# Substitutions in a minibinder against a PAS domain-containing protein

The binder covers a surface where a loop rich in leucine and glycine runs beside short helical stretches, with arginines around it. This surface belongs to the target, a PAS domain-containing protein from Alphaproteobacteria.

Target sequence: MTEVRMIFSFPGGPGGSRAATGAGFPAIARVRAYWEGLRAETGQIPLRADLDPRGLAQALDHVFVADRIGTGLLRLRIAGMGLTDLAGLDMKGLPLSCLFLPEARLKLAQSAEQVFTMPAVAEVQLEAERGIGRPGLLARLLLMPLRSGSGGCDLALGCLETSGEMGRSPRRFTVLRSTETRLTIPPISPGPTRDPAPGFAESPAPPPRAPHLRLVHSVD

Starting minibinder, 68 residues: DDEDEEFYDFNGKKYKIRAKDGNIYLKEVPYSPEMVKTLKDLDFEWDKDKKAWVLPADFFNPYVKPPQ

In silico complex, binder last:
């Protein structure tokens, strides 16, 4: 009995037009595939230093890199223009939860924490608050772990992509559903030395308090 | 517990970000009606003593209880 593959592909057949659910968020799909490609090359959670913006191409406006600054809390270090458009101000240096309604913060924090501790890939289905000049807007949030230079799993690559008319910023979201997929990480082999990372400093480990260190690329 | 200061452009204007006691402060934000409306819509509060827009920790950190 082939019990585990009872996905919707049965009714539509393999590769059917059911891709509409996947096709509705092409940047999410691209960023996920890029991250999986990096992981496949090493068998490990990718290093922040291994990210190459050219590999993200047209998805880059939806992409961010964040620090874990507390239980389930993410502070953006790099944020694509799409996040700025949603917020109505530059999201760099701000918590991701700024884009979320208060009632959604706990669910977001729980999903984000699983990314680091399980570890997992999280996909979160979102809906924006309606209002005058703010039509219905669906979104998908993808969060995937990254390792810092210290080897800790304390950074995230994220993608926040919307479907629908953006309307007037800021757009703030509720969580409709969250799915966390556990990652299986083989033990790190003491194998051949890889080329050194570029020379860029990664974020320090978690910034548990007011960090006294300057961000490496905070102003450029 | 030291404060950090970071500079960010917004519409070609710079301002400072400072984290202190779990709160986020935006300092030297240039005035415009659009910016004020955006900041208020994101639950920033103006603190005239500090001359800063404040995002209180309890607005973005679900594990911090609101002040009494």

All structures and outcomes here are computed predictions, and none has been measured. Each step compares a variant with the working design, the best-ranked sequence up to that point. Substitutions are always in the binder.

## 1. p.Asp58Tyr

Q: Asp58, in a binder loop, only grazes the target's Arg105. What does p.Asp58Tyr do?

A: Computed binding goes up, and Tyr58 joins the working design. The tyrosine makes no lasting contact with the target, so the contacts do not explain the gain.

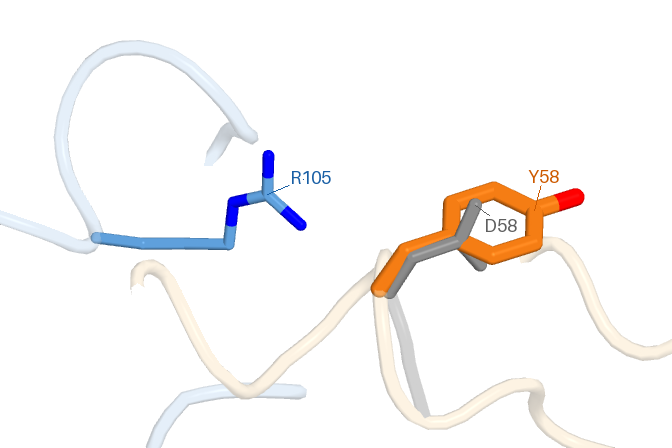
The p.Asp58Tyr substitution, with the old side chain in gray, the new one in orange and target Arg105 in blue. Each close-up shows one of several predicted models, with close polar atoms joined by dashes; some don't hold up in repeat predictions, and the text doesn't count them.

## 2. p.Asp43Gln

Q: The binder's loop residue Asp43 forms a salt bridge with target Arg172. What happens when p.Asp43Gln removes its charge?

A: Computed binding stays about level, and Asp43 is kept. Glutamine only brushes the arginine, which suggests that this salt bridge adds little by itself.

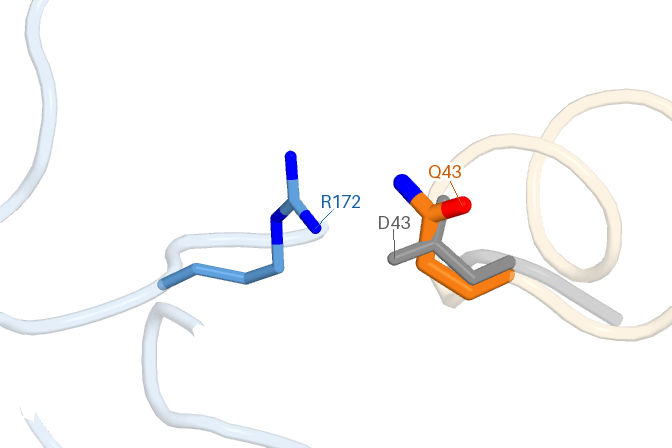
The p.Asp43Gln substitution beside target Arg172.

## 3. p.Ile17Lys

Q: Ile17, on the binder's second strand, rests against target Gly93 and Leu94. How does p.Ile17Lys fare?

A: It is expected to make little difference, so Ile17 stays. Lysine finds no stable partner, but the binder shifts, bringing its Tyr8 into a hydrogen bond with target Arg75 and its Leu39 against target Leu89. These gains may offset the loss.

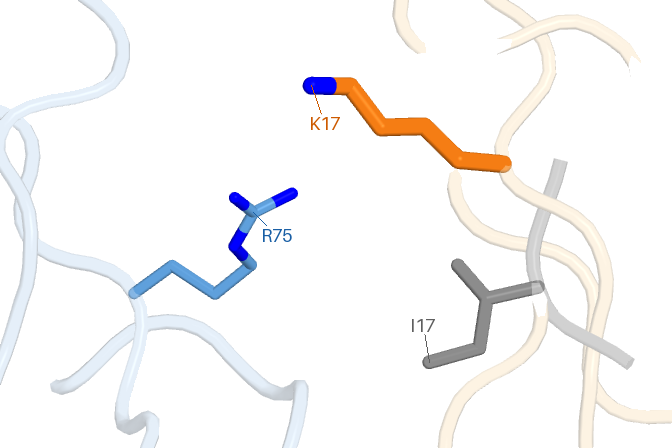
The p.Ile17Lys substitution with target Arg75, the old binder overlaid on the new pose.

## 4. p.Thr38Leu, p.Phe59Trp and p.Phe60Glu

Q: Thr38, in the binder's first helix, touches target Gly88 and Leu89. In a binder loop, Phe59 and Phe60 make backbone hydrogen bonds to target Arg105 and Ser97 respectively, and Phe60 lies against target Pro95. What follows from p.Thr38Leu, p.Phe59Trp and p.Phe60Glu together?

A: Computed binding goes down sharply, and none is kept. In a shifted pose, Leu38 adds target Pro170, Trp59 meets target Thr71, and Glu60 has no settled contact. Both hydrogen bonds disappear, and binder Asn61 and Pro62 lose contacts too. Disruption of this loop is a likely cause, though no single substitution can be blamed.

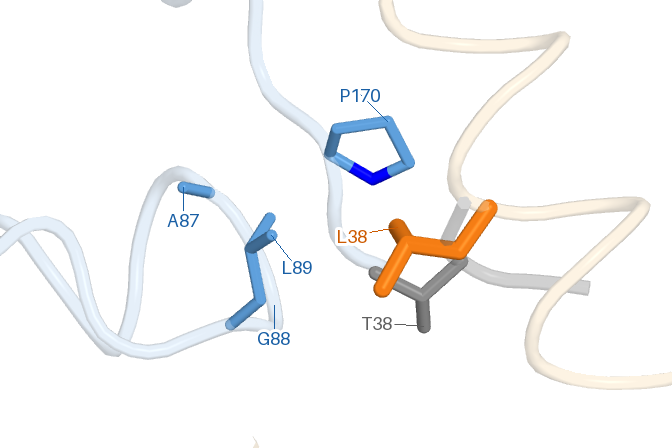
The p.Thr38Leu substitution among target Ala87, Gly88, Leu89 and Pro170.

## 5. p.Ile17Tyr

Q: The binder's strand residue Ile17 still sits against target Gly93 and Leu94. What does an aromatic ring, p.Ile17Tyr, do there?

A: It is expected to hurt greatly, and Ile17 remains. The variant cannot be placed reliably on the target, so its contacts are unknown. Perhaps a rigid ring cannot move aside as flexible lysine can.

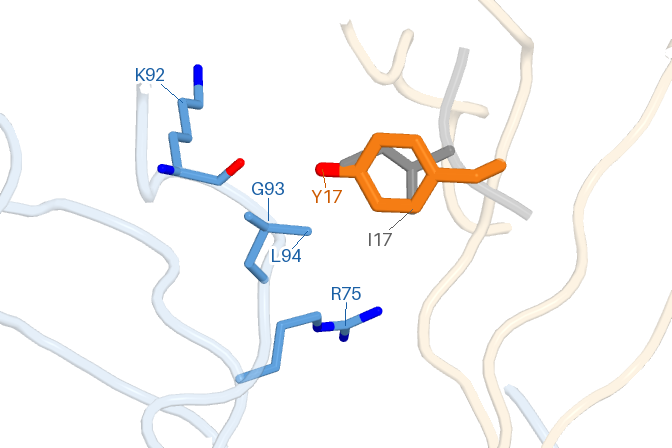
The p.Ile17Tyr substitution with target Arg75, Lys92, Gly93 and Leu94.

## 6. p.Phe10Ser, p.Lys37Arg and p.Phe59Tyr

Q: In the binder's loops, Phe10 touches target Thr84 and Phe59 has a backbone hydrogen bond to target Arg105. Its helical Lys37 lies near the similarly charged target Arg168. How do p.Phe10Ser, p.Lys37Arg and p.Phe59Tyr fare?

A: Together they are expected to help, and all three are carried forward. The pose changes, Ser10 and Arg37 make no persistent contact, and Tyr59 keeps the backbone bond. Less bulk at position 10 may let the binder settle differently, but the effects are not separated here.

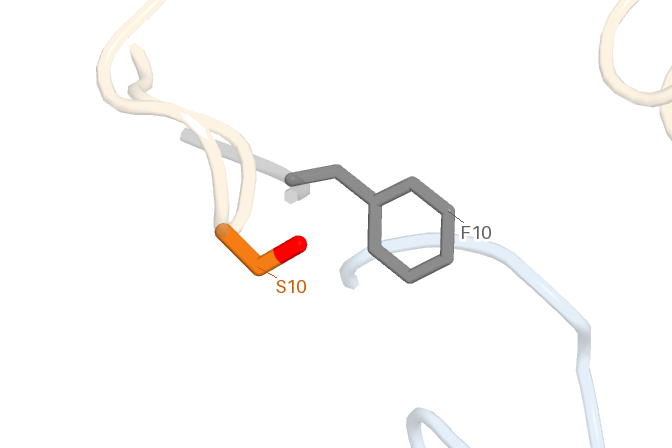
The p.Phe10Ser substitution, with the old binder superimposed on the new pose.

## 7. p.Asp41Met, p.Leu42Asp and p.Asp43Thr

Q: At the end of the binder's first helix, Asp41 pairs with target Arg134 and touches Pro170, while Leu42 nestles against target Leu89, Pro170 and Arg172. Binder Asp43, just beyond, pairs with that last arginine. What comes of p.Asp41Met, p.Leu42Asp and p.Asp43Thr?

A: Computed binding goes down, leaving the working design unchanged. As the binder shifts, Met41 touches target Pro170 and makes a backbone bond to target Arg172. Asp42 takes over the salt bridge to that arginine, and Thr43 disengages. Losing the Arg134 pairing and the leucine's hydrophobic packing may outweigh new contacts from binder Ser10 and Tyr15.

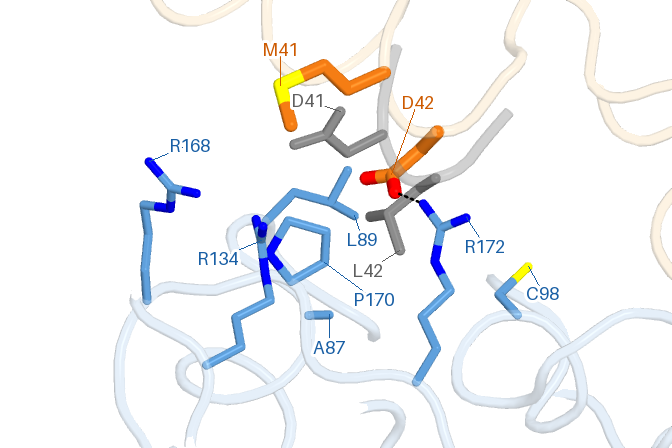
The p.Leu42Asp and p.Asp41Met substitutions near target residues including Leu89, Arg134, Pro170 and Arg172.

## 8. p.Asp4Tyr

Q: Asp4, in a loop near the binder's amino terminus, has no regular target contact. Does p.Asp4Tyr matter?

A: Computed binding hardly moves, and the substitution is set aside. Tyr4 is equally detached, which probably explains this. Elsewhere, binder Ser10 and Tyr15 reach target Met81 and Asp90, while binder Arg37 nears the like charge of target Arg134.

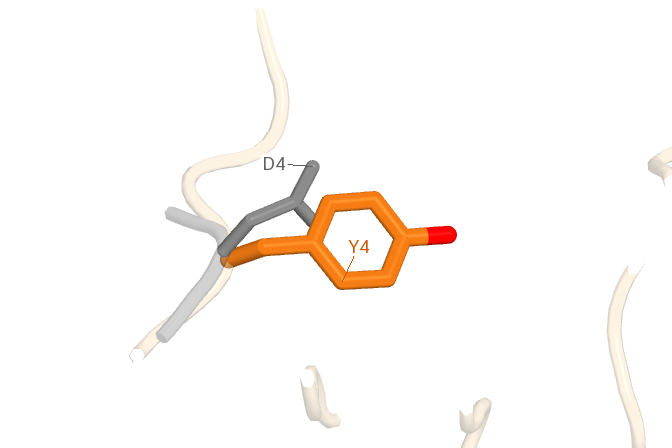
The p.Asp4Tyr substitution, with no target residue near enough to show.

## 9. p.Tyr59Gln

Q: The binder's loop residue Tyr59 makes a backbone hydrogen bond to target Arg105. What is the effect of p.Tyr59Gln?

A: It is expected to help, and Gln59 enters the working design. The same bond persists, so it apparently needs no aromatic ring. The contacts leave the improvement unexplained.

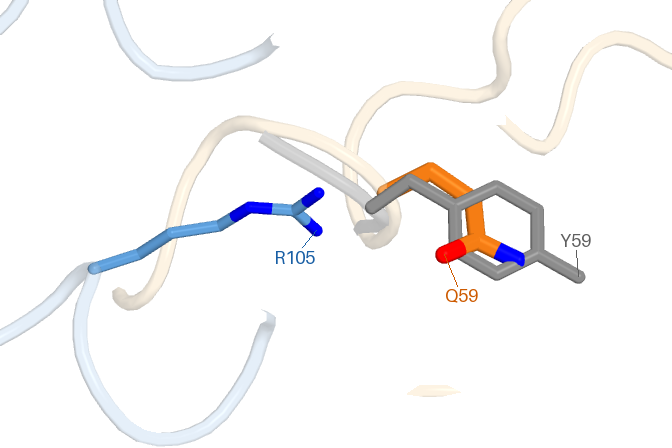
The p.Tyr59Gln substitution next to target Arg105.

## 10. p.Glu28Gly

Q: Glu28 sits in a binder loop without engaging the target. What if p.Glu28Gly removes its side chain?

A: Little change in binding is predicted, and Glu28 stays. Glycine makes no stable contact either, consistent with a position outside the interface.

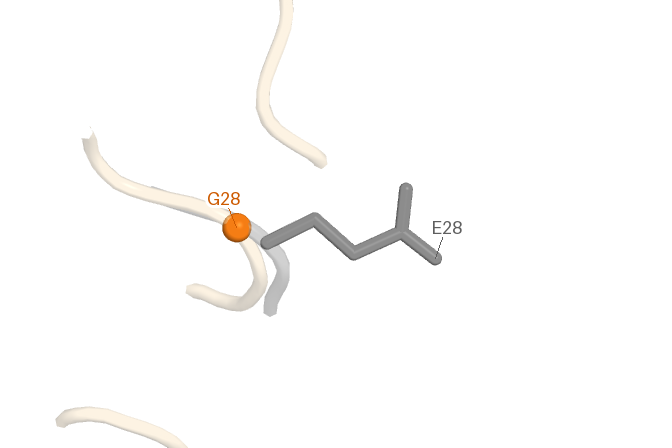
The p.Glu28Gly substitution, with no target residue in view.

## 11. p.Arg37Lys

Q: Arg37, in the binder's first helix, has no lasting partner on the target. How does the reversal p.Arg37Lys compare?

A: Computed binding is much the same, so Arg37 is retained. Lys37 lies near the positive target Arg168, and binder Ile17 gains contact with target Leu94. The tie suggests that arginine contributes little to the gain in step 6.

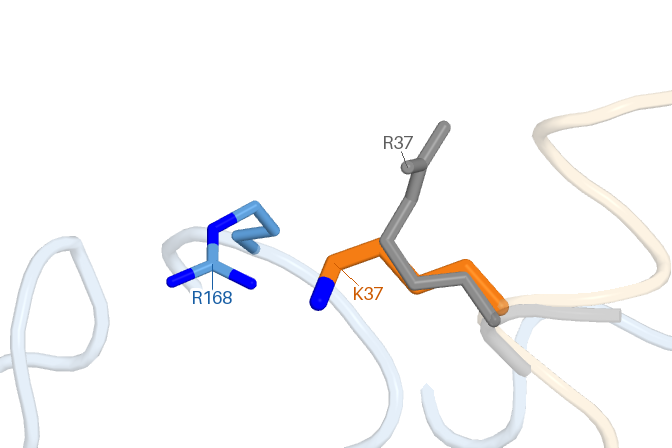
The p.Arg37Lys substitution near target Arg168.

## 12. p.Asp4Tyr, p.Asp9Asn and p.Arg37Lys

Q: The binder's Asp4 (loop), Asp9 (first strand) and Arg37 (first helix) all lack consistent target contacts. What do p.Asp4Tyr, p.Asp9Asn and p.Arg37Lys do together?

A: Computed binding goes up, and the working design takes all three. Tyr4 and Lys37 stay free, but the pose adjusts and Asn9 lies against target Asp90. Binder Tyr15 hydrogen-bonds to that aspartate, binder Tyr8 makes a backbone bond to target Lys92, and binder Ser10 touches target Met81.

The other two substitutions each change little alone, which points to p.Asp9Asn, although a combined effect is possible. Removing a negative charge plausibly lets the strand approach target Asp90.

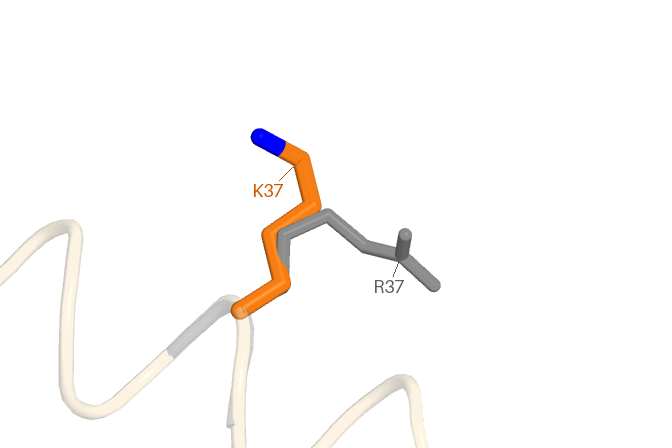
The p.Arg37Lys substitution, with no target residue close enough to draw.

## 13. p.Tyr58Pro

Q: The binder's loop residue Tyr58 now skims target Arg105. What does p.Tyr58Pro bring?

A: Computed binding goes down steeply, and Tyr58 is kept. Proline holds no contact, and the binder moves. Its Asp43 gains a salt bridge to target Arg105, but its Ser10 leaves target Met81 and its Tyr15 loses the hydrogen bond to target Asp90. Proline's restricted backbone may distort the loop.

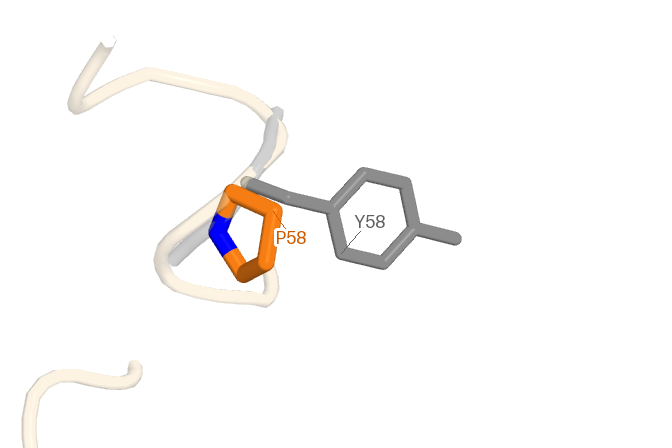
The p.Tyr58Pro substitution, with no target residue nearby to show.

## 14. p.Met35Lys

Q: Met35, in the binder's first helix, leans on target Leu89. How does p.Met35Lys fare?

A: It is expected neither to help nor to hurt, and Met35 stays. Lysine hydrogen-bonds to the backbone of target Gly88, perhaps an even trade for the hydrophobic contact.

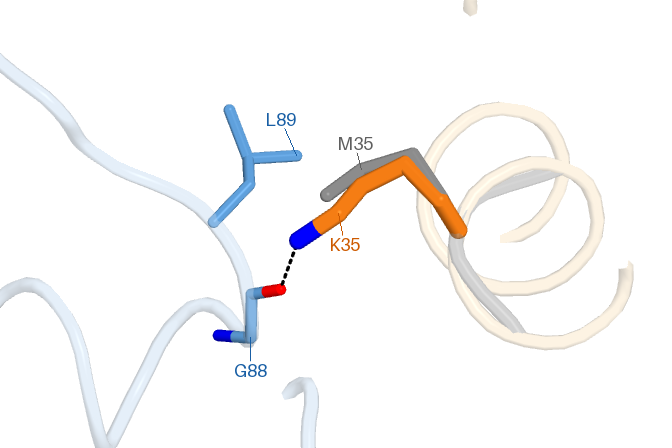
The p.Met35Lys substitution beside target Gly88 and Leu89.

## 15. p.Ile24Tyr

Q: Ile24, on the binder's third strand, contacts target Pro95. What happens with p.Ile24Tyr?

A: The substitution is expected to hurt and is dropped. Tyrosine keeps the proline contact and also reaches target Ile69, so lost contacts are no explanation. The larger, more polar side chain may fit less comfortably.

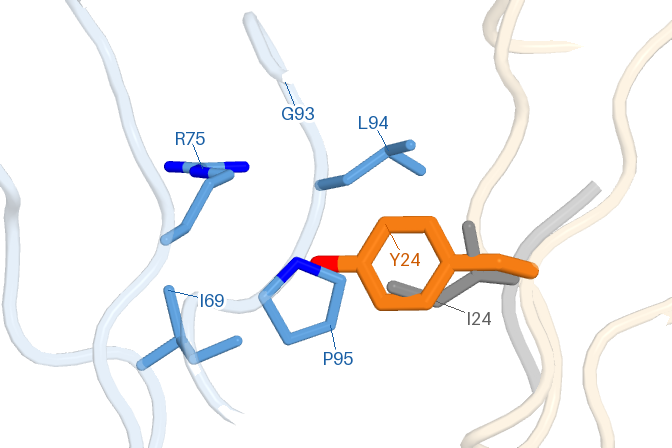
The p.Ile24Tyr substitution with target Ile69, Arg75, Gly93, Leu94 and Pro95.

## 16. p.Tyr63Glu

Q: Tyr63, in the binder's last loop, lies against target Thr71 and Leu106. What does p.Tyr63Glu do?

A: Computed binding goes down, so Tyr63 remains. Glutamate scarcely reaches the threonine and loses the leucine, probably because a charged group suits this patch poorly. New bonds from binder Ser10 and Asp43 to target Asp90 and Arg105 do not make up the difference.

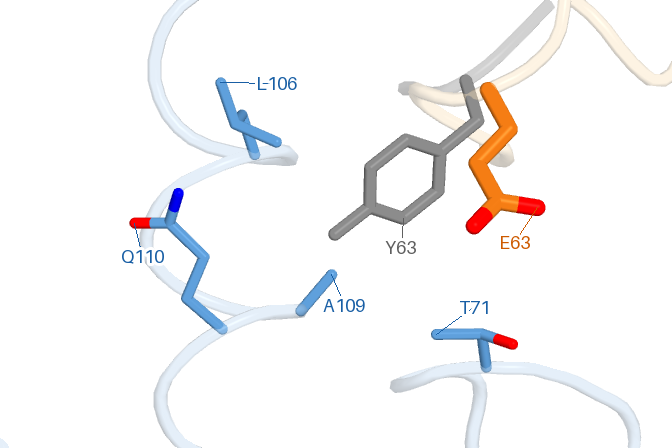
The p.Tyr63Glu substitution with target Thr71, Leu106, Ala109 and Gln110.

## What this target wants from a binder

The best design overall comes from step 12, with computed binding far above that of the start. It carries p.Asp4Tyr, p.Asp9Asn, p.Phe10Ser, p.Asp58Tyr and p.Phe59Gln, while position 37 is lysine again.

Final sequence: DDEYEEFYNSNGKKYKIRAKDGNIYLKEVPYSPEMVKTLKDLDFEWDKDKKAWVLPAYQFNPYVKPPQ

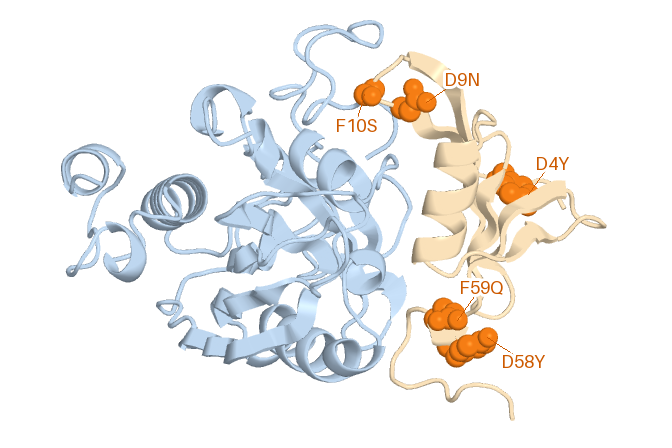
The final complex, with the target pale blue, the binder pale orange and side chains that differ from the start as orange spheres.

The predictions favor hydrophobic cover for the target's Leu89 to Pro95 loop. In the confidently modelled final interface, binder Ile17, Ile24, Leu39, Leu42, Phe44 and Phe60 supply it, while binder Pro62 and Tyr63 cover the area around target Leu106. The evidence for Leu42 and Phe60 comes from their contacts and from grouped substitutions only.

Around this core, they favor neutral polar residues at binder positions 9 and 10, with Tyr15 bonding to target Asp90, and glutamine at 59 beside target Arg105. Binder Asp41 and Asp43 pair with target Arg134 and Arg172, though the charge at 43 appears dispensable. Binder positions 4, 28, 35 and 37 tolerate the alternatives tried.

In the binder, the predictions argue against tyrosine at 17 or 24, proline at 58 and glutamate at 63, and, less certainly, against acidic residues at 42 or 60.